# Side-chain swaps in a minibinder for a YlbF family regulator

The target is a YlbF family regulator from a Syntrophomonadaceae bacterium, possibly a single domain of it.

Target sequence: MSTNPYDNAHELSRSILQSEIFNNYLQTKKELDRKPASRDKVLEFRNRQMVVNRAHVTGEEVPADFIRQLSLDFAKLNQEKDIAAFFNAEAEFINMFNDIQEIIRQSIDKVLSE

Starting binder: NAFIELLQDFVGNSLNTVLQLKAKKEAVEANSGDDDEEAKKIIKKLDAEIEEAEKKYYRLQKLLQSVIKADEQ

Predicted complex (target, then binder):
């Protein structure tokens, strides 16, 4: 096993791209993209999510009604099979991405905190 | 640029997870009384899930901002 972290990072990247989780995400995204009406609903929803994300970055408040409407829209979107499959596959990919970052963070944090 | 777009989608998905959990908690609170021990267990579990979801959301948000800053240079 290599002790060179840069070589290992390239190997990690390759394994992520070859994973079932990543490839399922790509497949569900491709299937969603083939349905323009469904894809456009997701894109519009994402644009509204970006308003909330920017407000969190700047410390600005977002009206509670806007946040409530986002929650209702998400529930409605998940009633469509292909949209639900995409959101679920995306969540699994996010989980893998976060888990990998946590492994690195936790290992270093343990040493520095001892 | 495609990685920034991916991270924006990740942040959006993660934010939605936080919002959905908070909405579930509010619904349980609205439909339960002070003596509902089953509801108290559900709320405690939801609070833990919200905390974890918020940590993941803010971590991704910070990563997105750092990648955006790096790309602007």
């Amino acid at each position: 096993m290599s002790t060179n972290p840069y070589d290992n990072a390239h190997e990690l990247s390759r394994s992520i791209l070859q994973s079932e989780i990543f490839n399922n995400y790509l497949q569900t995204k491709k299937e969603l993209d083939r349905k323009p009406a469904s894809r456009d609903k997701v894109l519009e929803f994402r644009n509204r999510q970006m308003v909330v994300n920017r407000a969190h970055v700047t410390g600005e408040e977002v009206p509670a009604d806007f946040i409530r409407q986002l929650s209702l829209d998400f529930a409605k979107l998940n009633q469509e099979k292909d949209i639900a499959a995409f959101f679920n596959a995306e969540a699994e990919f996010i989980n893998m991405f976060n888990d990998i970052q946590e492994i690195i963070r936790q290992s270093i944090d343990k040493v520095l905190s001892e | 640029n495609a990685f920034i777009e991916l991270l924006q989608d990740f942040v959006g998905n993660s934010l939605n997870t936080v919002l959905q959990l908070k909405a579930k908690k509010e619904a349980v609170e609205a439909n339960s009384g002070d003596d509902d021990e089953e509801a108290k267990k559900i709320i405690k579990k939801l609070d833990a899930e919200i905390e974890e979801a918020e940590k993941k959301y803010y971590r991704l948000q910070k990563l997105l901002q750092s990648v955006i800053k790096a790309d602007e240079q």

All structures and outcomes here are computed predictions, with no affinity measurements behind them.

## F10Y, G12N, N16Y and Y57Q

Q: Binder F10 rests on target F93, I94 and F97, while N16 meets target F74. G12's backbone and Y57 hydrogen-bond to target Q49 and N53, respectively. What happens when all four change?

A: The design ranks far lower, so the start remains the running best. No reliable pose emerges, leaving the cause unclear.

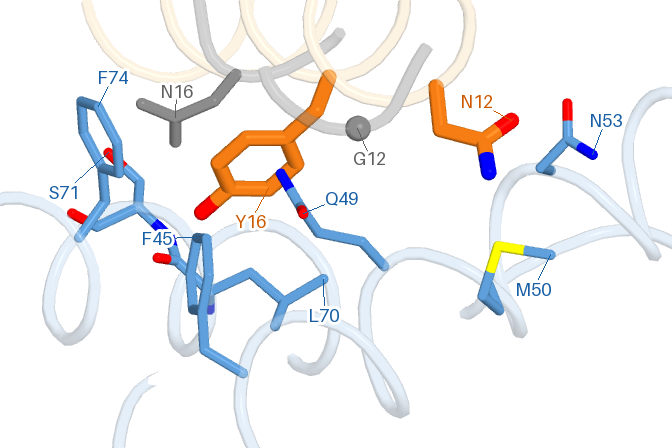
N16Y and G12N near target Q49 and F74, with old side chains gray, new ones orange and target residues blue. In every panel, a dashed line is a polar contact in that particular model; a bond that most other predictions lack is treated as absent in the text.

## Q20L

Q: Binder Q20 hydrogen-bonds to the backbone of target S71 and lies against F74. How does leucine compare?

A: Predicted affinity is lower. L20 touches both residues, but its hydrocarbon side chain cannot make the hydrogen bond, which probably explains the decline. Q20 stays.

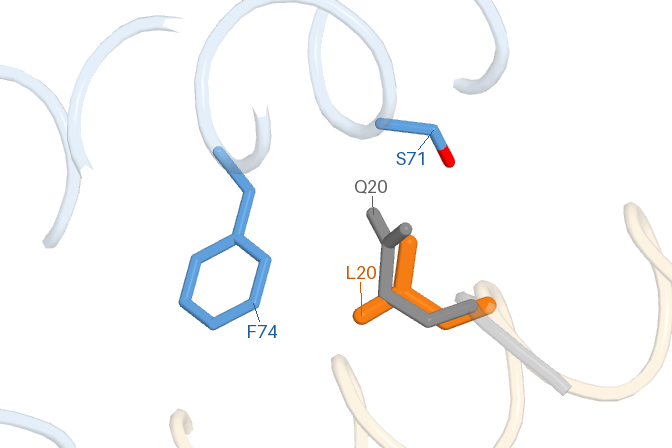
Q20L beside target S71 and F74.

## Q61L

Q: Binder Q61, on the second helix, touches target V57. What does leucine do here?

A: The modelled interaction gets stronger, and this becomes the running best. L61 reaches target H56 as well as V57, suggesting that a nonpolar side chain suits this patch.

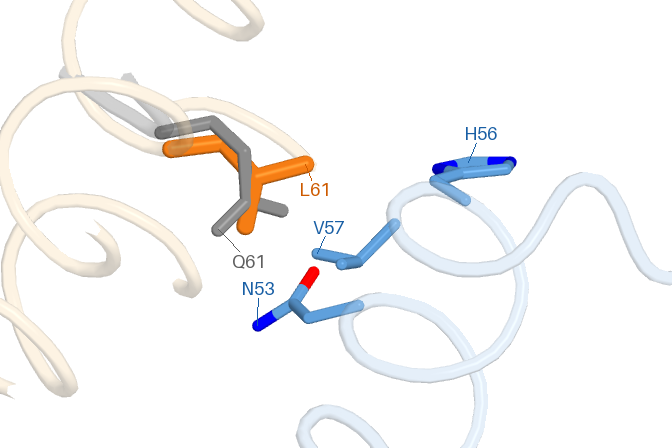
Q61L with target N53, H56 and V57.

## D9M

Q: Binder D9 forms a salt bridge with target R46 but sits near the like-charged E90. What follows from making it neutral?

A: Predicted binding is reduced, and the swap is dropped. M9 lies against target E90, F93 and I94, and the pose shifts. The new packing apparently fails to repay the lost salt bridge and the contacts lost by binder L6 and F10.

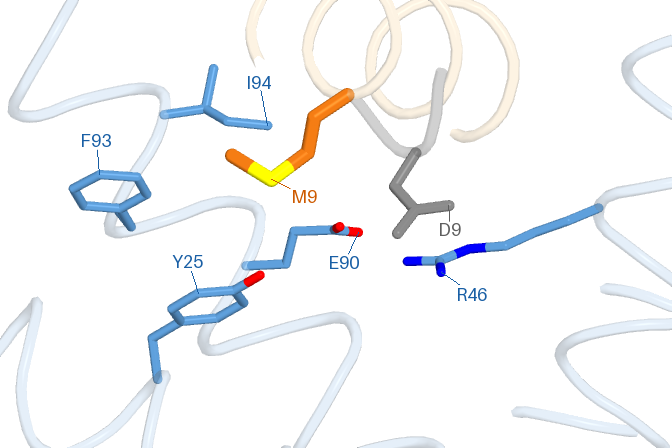
D9M among target R46, E90, F93 and I94.

## G12N, K41E, L61Q and D71E

Q: Binder G12 bonds through its backbone to target Q49, L61 covers target H56 and V57, and K41 and D71 make no lasting contact. How do these swaps fare?

A: Predicted affinity is much lower, so none is kept. N12 touches Q49 without the hydrogen bond, and Q61 loses H56. Undoing Q61L probably contributes, though the other swaps may too.

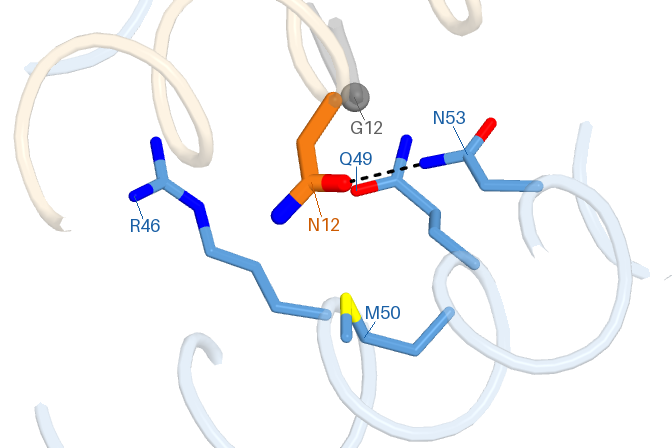
G12N near target Q49, M50 and N53.

## Y57F

Q: Binder Y57 lies against target N53 and H56, hydrogen-bonding to both. Does its hydroxyl matter?

A: Removing it is predicted to weaken binding greatly, so Y57 stays. F57 still touches H56 but makes neither hydrogen bond. With only the hydroxyl changed, those bonds are the likely reason.

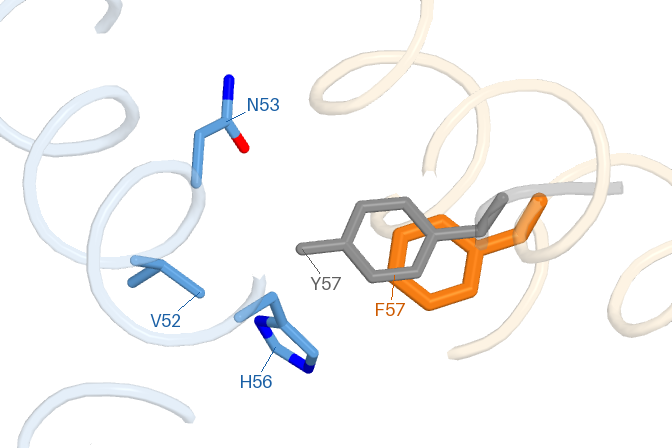
Y57F beside target N53 and H56.

## L7F, D9E, F10L and L61V

Q: Binder L7 grazes target F97, D9 pairs with target R46, F10 covers target F93, I94 and F97, and L61 meets target H56 and V57. What do these conservative swaps do?

A: The modelled interaction gets much weaker, and all are discarded. F7, E9 and V61 keep their predecessors' partners, while L10 loses F97 and nearby packing thins. The contacts do not readily explain so large a drop.

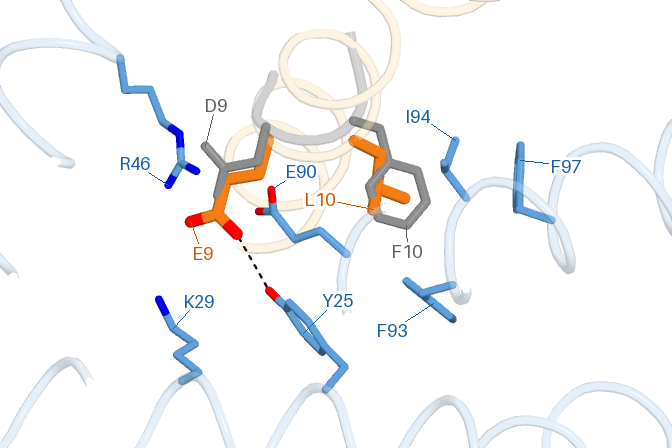
D9E and F10L with target R46, F93, I94 and F97.

## D9L, F10V, G12F and Y58F

Q: Binder D9 pairs with target R46, and F10 covers the target's F93, I94 and F97. G12 bonds to target Q49, and Y58 touches target H56. How does this combination rank?

A: It ranks higher and becomes the running best. In a shifted pose, F12 spreads across target R46, Q49 and M50 while keeping the backbone bond. L9 makes only light contacts, V10 touches I94, and F58 retains H56. The ring's added packing may offset the lost salt bridge, but no swap is isolated.

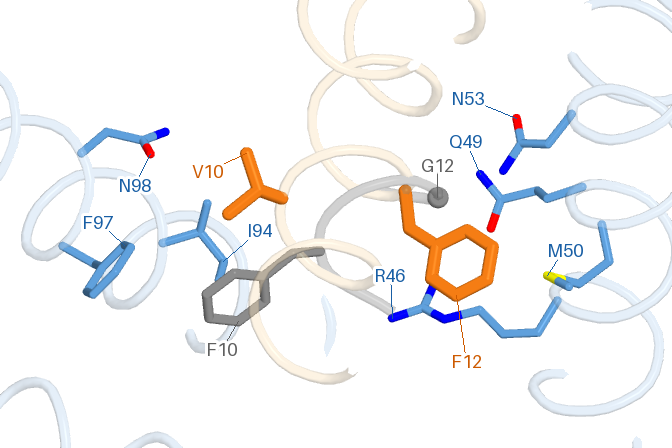
G12F and F10V with target R46, Q49, M50 and I94.

## N13V, N16Q, K22L and K69D

Q: Binder N13 touches target A91 and I94, and N16 hydrogen-bonds to target Q49 while touching F74. K22 meets target I67, and K69 has no regular partner. What is the net effect?

A: Predicted binding is essentially unchanged, and the running best stands. V13 keeps the same partners, Q16 adds target F45 and F87, and L22 only brushes target I67 and S71. Small gains and losses may cancel.

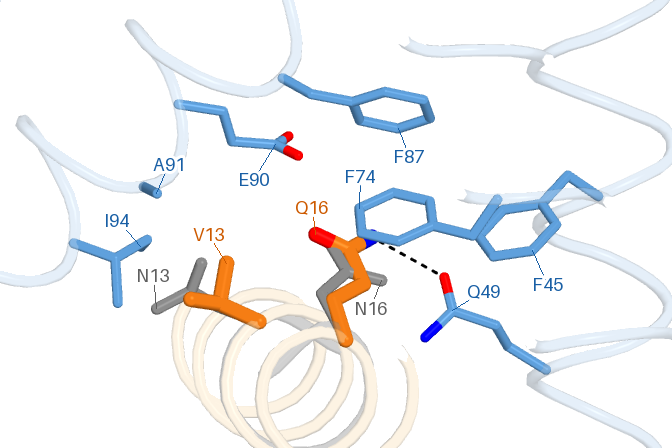
N16Q and N13V with target F45, Q49, F87, A91 and I94.

## L6Q, L9Q, F12M and A23E

Q: Binder L6 rests on target F93 and F97, and F12 on target R46, Q49 and M50. L9 skims target Y25, R46, E90 and I94, and A23 skims target S71 and A75. How does this more polar set do?

A: Predicted binding is sharply reduced, and the set is dropped. Q9 hydrogen-bonds to Y25 and E90, and E23 presses on S71 and A75. However, Q6 hardly reaches F97 and M12 loses R46, so lost packing plausibly outweighs the additions.

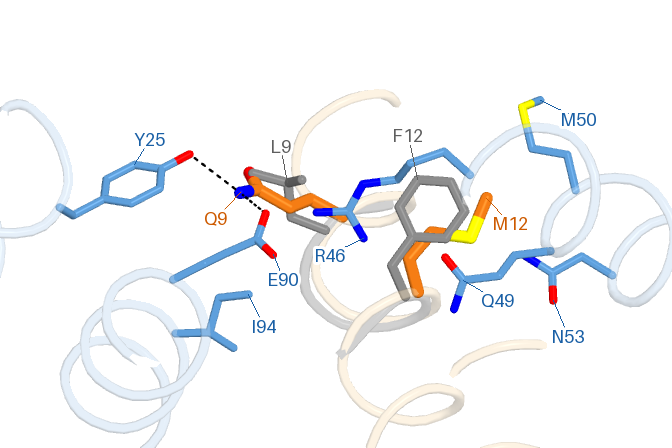
F12M and L9Q with target Y25, R46, Q49, M50 and E90.

## N13V, N16D, K22L and L60H

Q: Binder N13 again starts against target A91 and I94, N16 against target Q49 and F74, and K22 against target I67. L60 has no steady partner. What does this version do?

A: Predicted affinity is higher, making this the running best. D16 keeps the Q49 hydrogen bond and forms a salt bridge with target R46, despite the nearby E90. V13 adds E90, L22 touches lightly, and H60 grazes target N98. N13V and K22L also appeared in the design that made no difference, so the salt bridge is an appealing explanation, although binder positions 60 and 69 differ too.

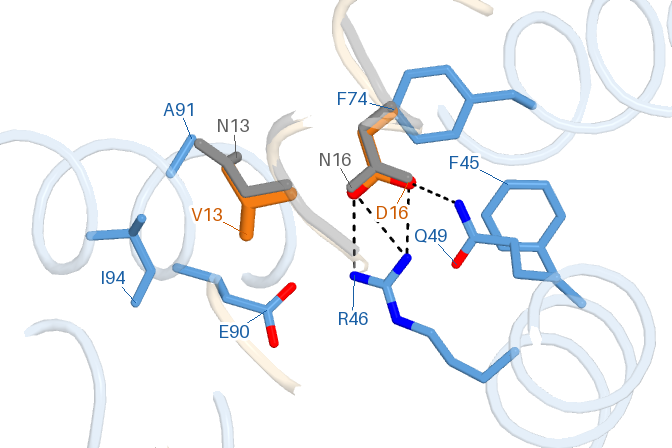
N16D and N13V with target R46, Q49, E90, A91 and I94.

## Q65M

Q: Binder Q65 lies against target V57. Does methionine change anything?

A: The design ranks about the same, and Q65 stays. M65 touches the same valine, suggesting that either side chain can supply this contact.

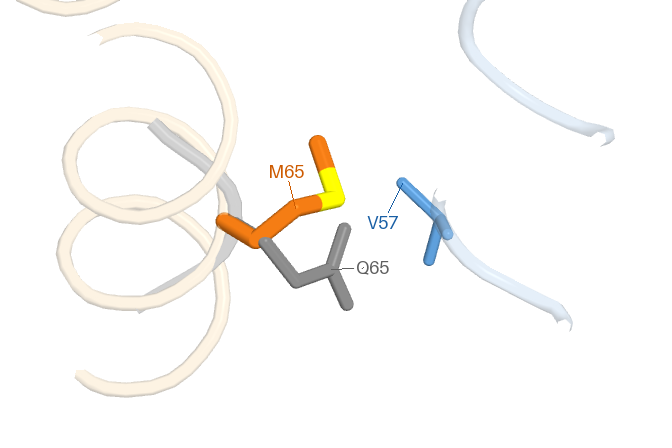
Q65M beside target V57.

## L15H

Q: Binder L15 sits against target Q49 and V52. What about histidine?

A: Predicted affinity is about the same, so L15 stays. H15 hydrogen-bonds to Q49, but leucine's packing and binder F12's backbone bond to Q49 disappear, perhaps an even trade.

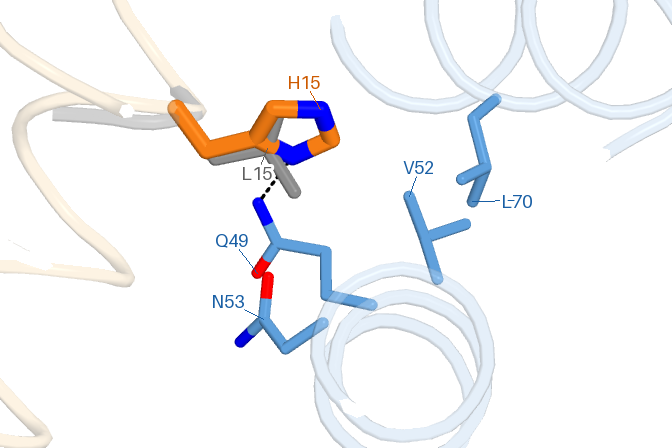
L15H near target Q49 and V52.

## V11F, L19M, F58I and L61M

Q: Binder V11 grazes target N53, and L19 nestles among target F45, L70, S71 and F74. F58 touches target H56, and L61 meets target N53 and V57. Are these nonpolar side chains interchangeable?

A: The swaps are predicted to weaken binding substantially and are discarded. F11 gains target M50, but M19 loses F45, I58 leaves H56, and M61 trades V57 for H56. Binder Y57 also loses its bond to N53. Shape seems to matter, though no single swap can be blamed.

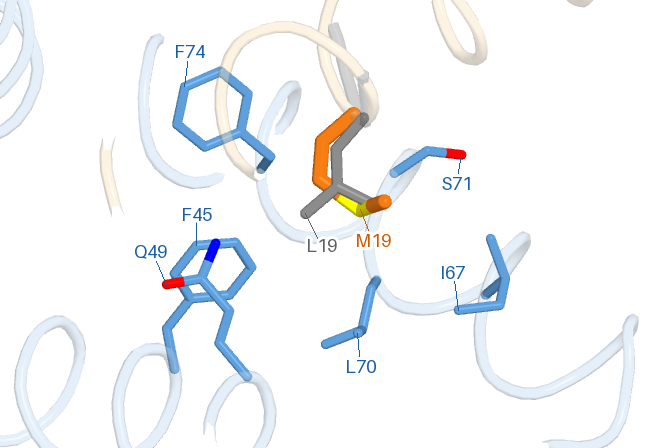
L19M among target F45, L70, S71 and F74.

## L9I, V11A, F12H and L22P

Q: Binder L9 now contacts target E90, F93 and I94, and F12 covers target R46, Q49 and M50. V11 brushes target N53, and L22 brushes target I67 and S71. How does this design compare?

A: It ranks much lower, leaving the running best in place. I9 loses F93, H12 retains only R46, and binder E26 loses its salt bridge to target R68. Proline lacks a backbone NH and may also distort the first helix.

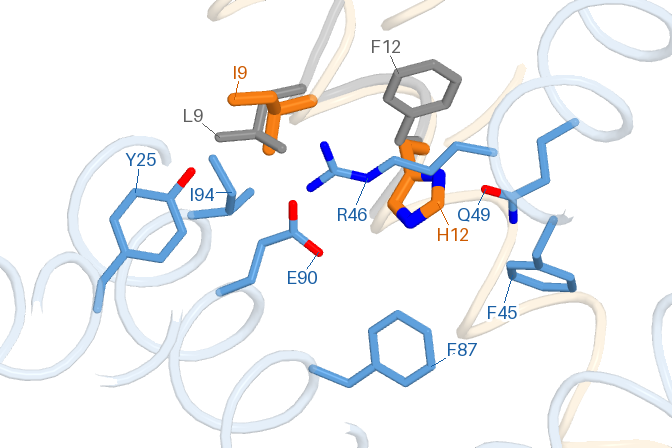
F12H and L9I with target R46, Q49, E90 and I94.

## L6V, L19G, A23S and F58N

Q: Binder L6 contacts target F93 and F97, and L19 target F45, L70, S71 and F74. A23 lies near target S71 and A75, and F58 against target H56. What results from these swaps?

A: Predicted affinity is far lower, and none is kept. No dependable pose is found, so lost nonpolar packing and a glycine-loosened helix are only possible causes.

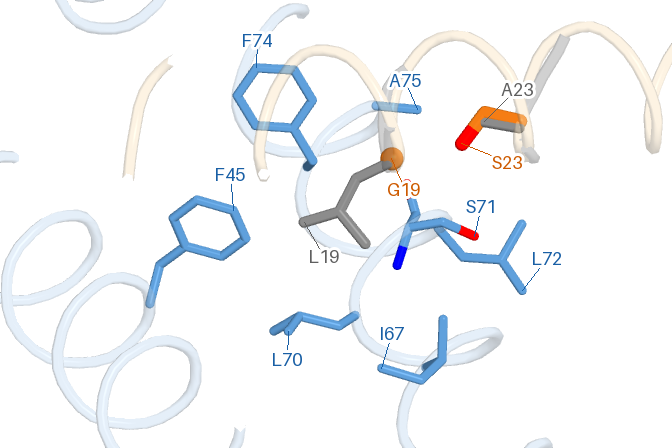
L19G and A23S, laid onto the earlier design's pose, near target F45, L70, S71, F74 and A75.

## The final design and what the target favors

The best design overall carries D9L, F10V, G12F, N13V, N16D, K22L, Y58F, L60H and Q61L. It ranks far higher than the start, with a confidently predicted interface.

Final binder: NAFIELLQLVVFVSLDTVLQLLAKKEAVEANSGDDDEEAKKIIKKLDAEIEEAEKKYFRHLKLLQSVIKADEQ

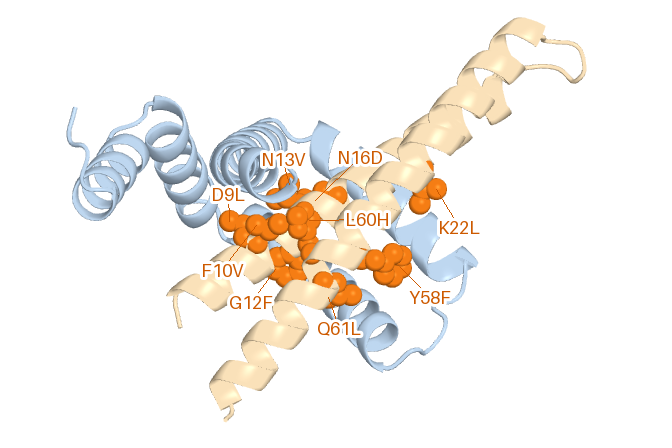
The final complex, with the target pale blue, the binder pale orange and side chains that differ from the start as orange spheres.

On the binder's first helix, the predictions favor nonpolar side chains at 6, 9, 10 and 13, facing the target's A91, F93, I94 and F97. They also favor phenylalanine at 12 over target R46, Q49 and M50, aspartate at 16 to pair with R46, and leucine at 19 against F45, L70 and F74. These preferences come from grouped swaps and remain tentative.

Single swaps give firmer evidence. The predictions favor binder Y57 with its hydroxyl bonded to target N53 and H56, leucine at 61 against target V57, and glutamine over leucine at 20. Binder positions 15 and 65 tolerate the alternatives tried.

The predictions argue against removing Y57's hydroxyl or placing methionine alone at binder position 9. Less certainly, they disfavor shrinking L6 or L19, replacing F12, and putting proline or glycine in the middle of the first helix.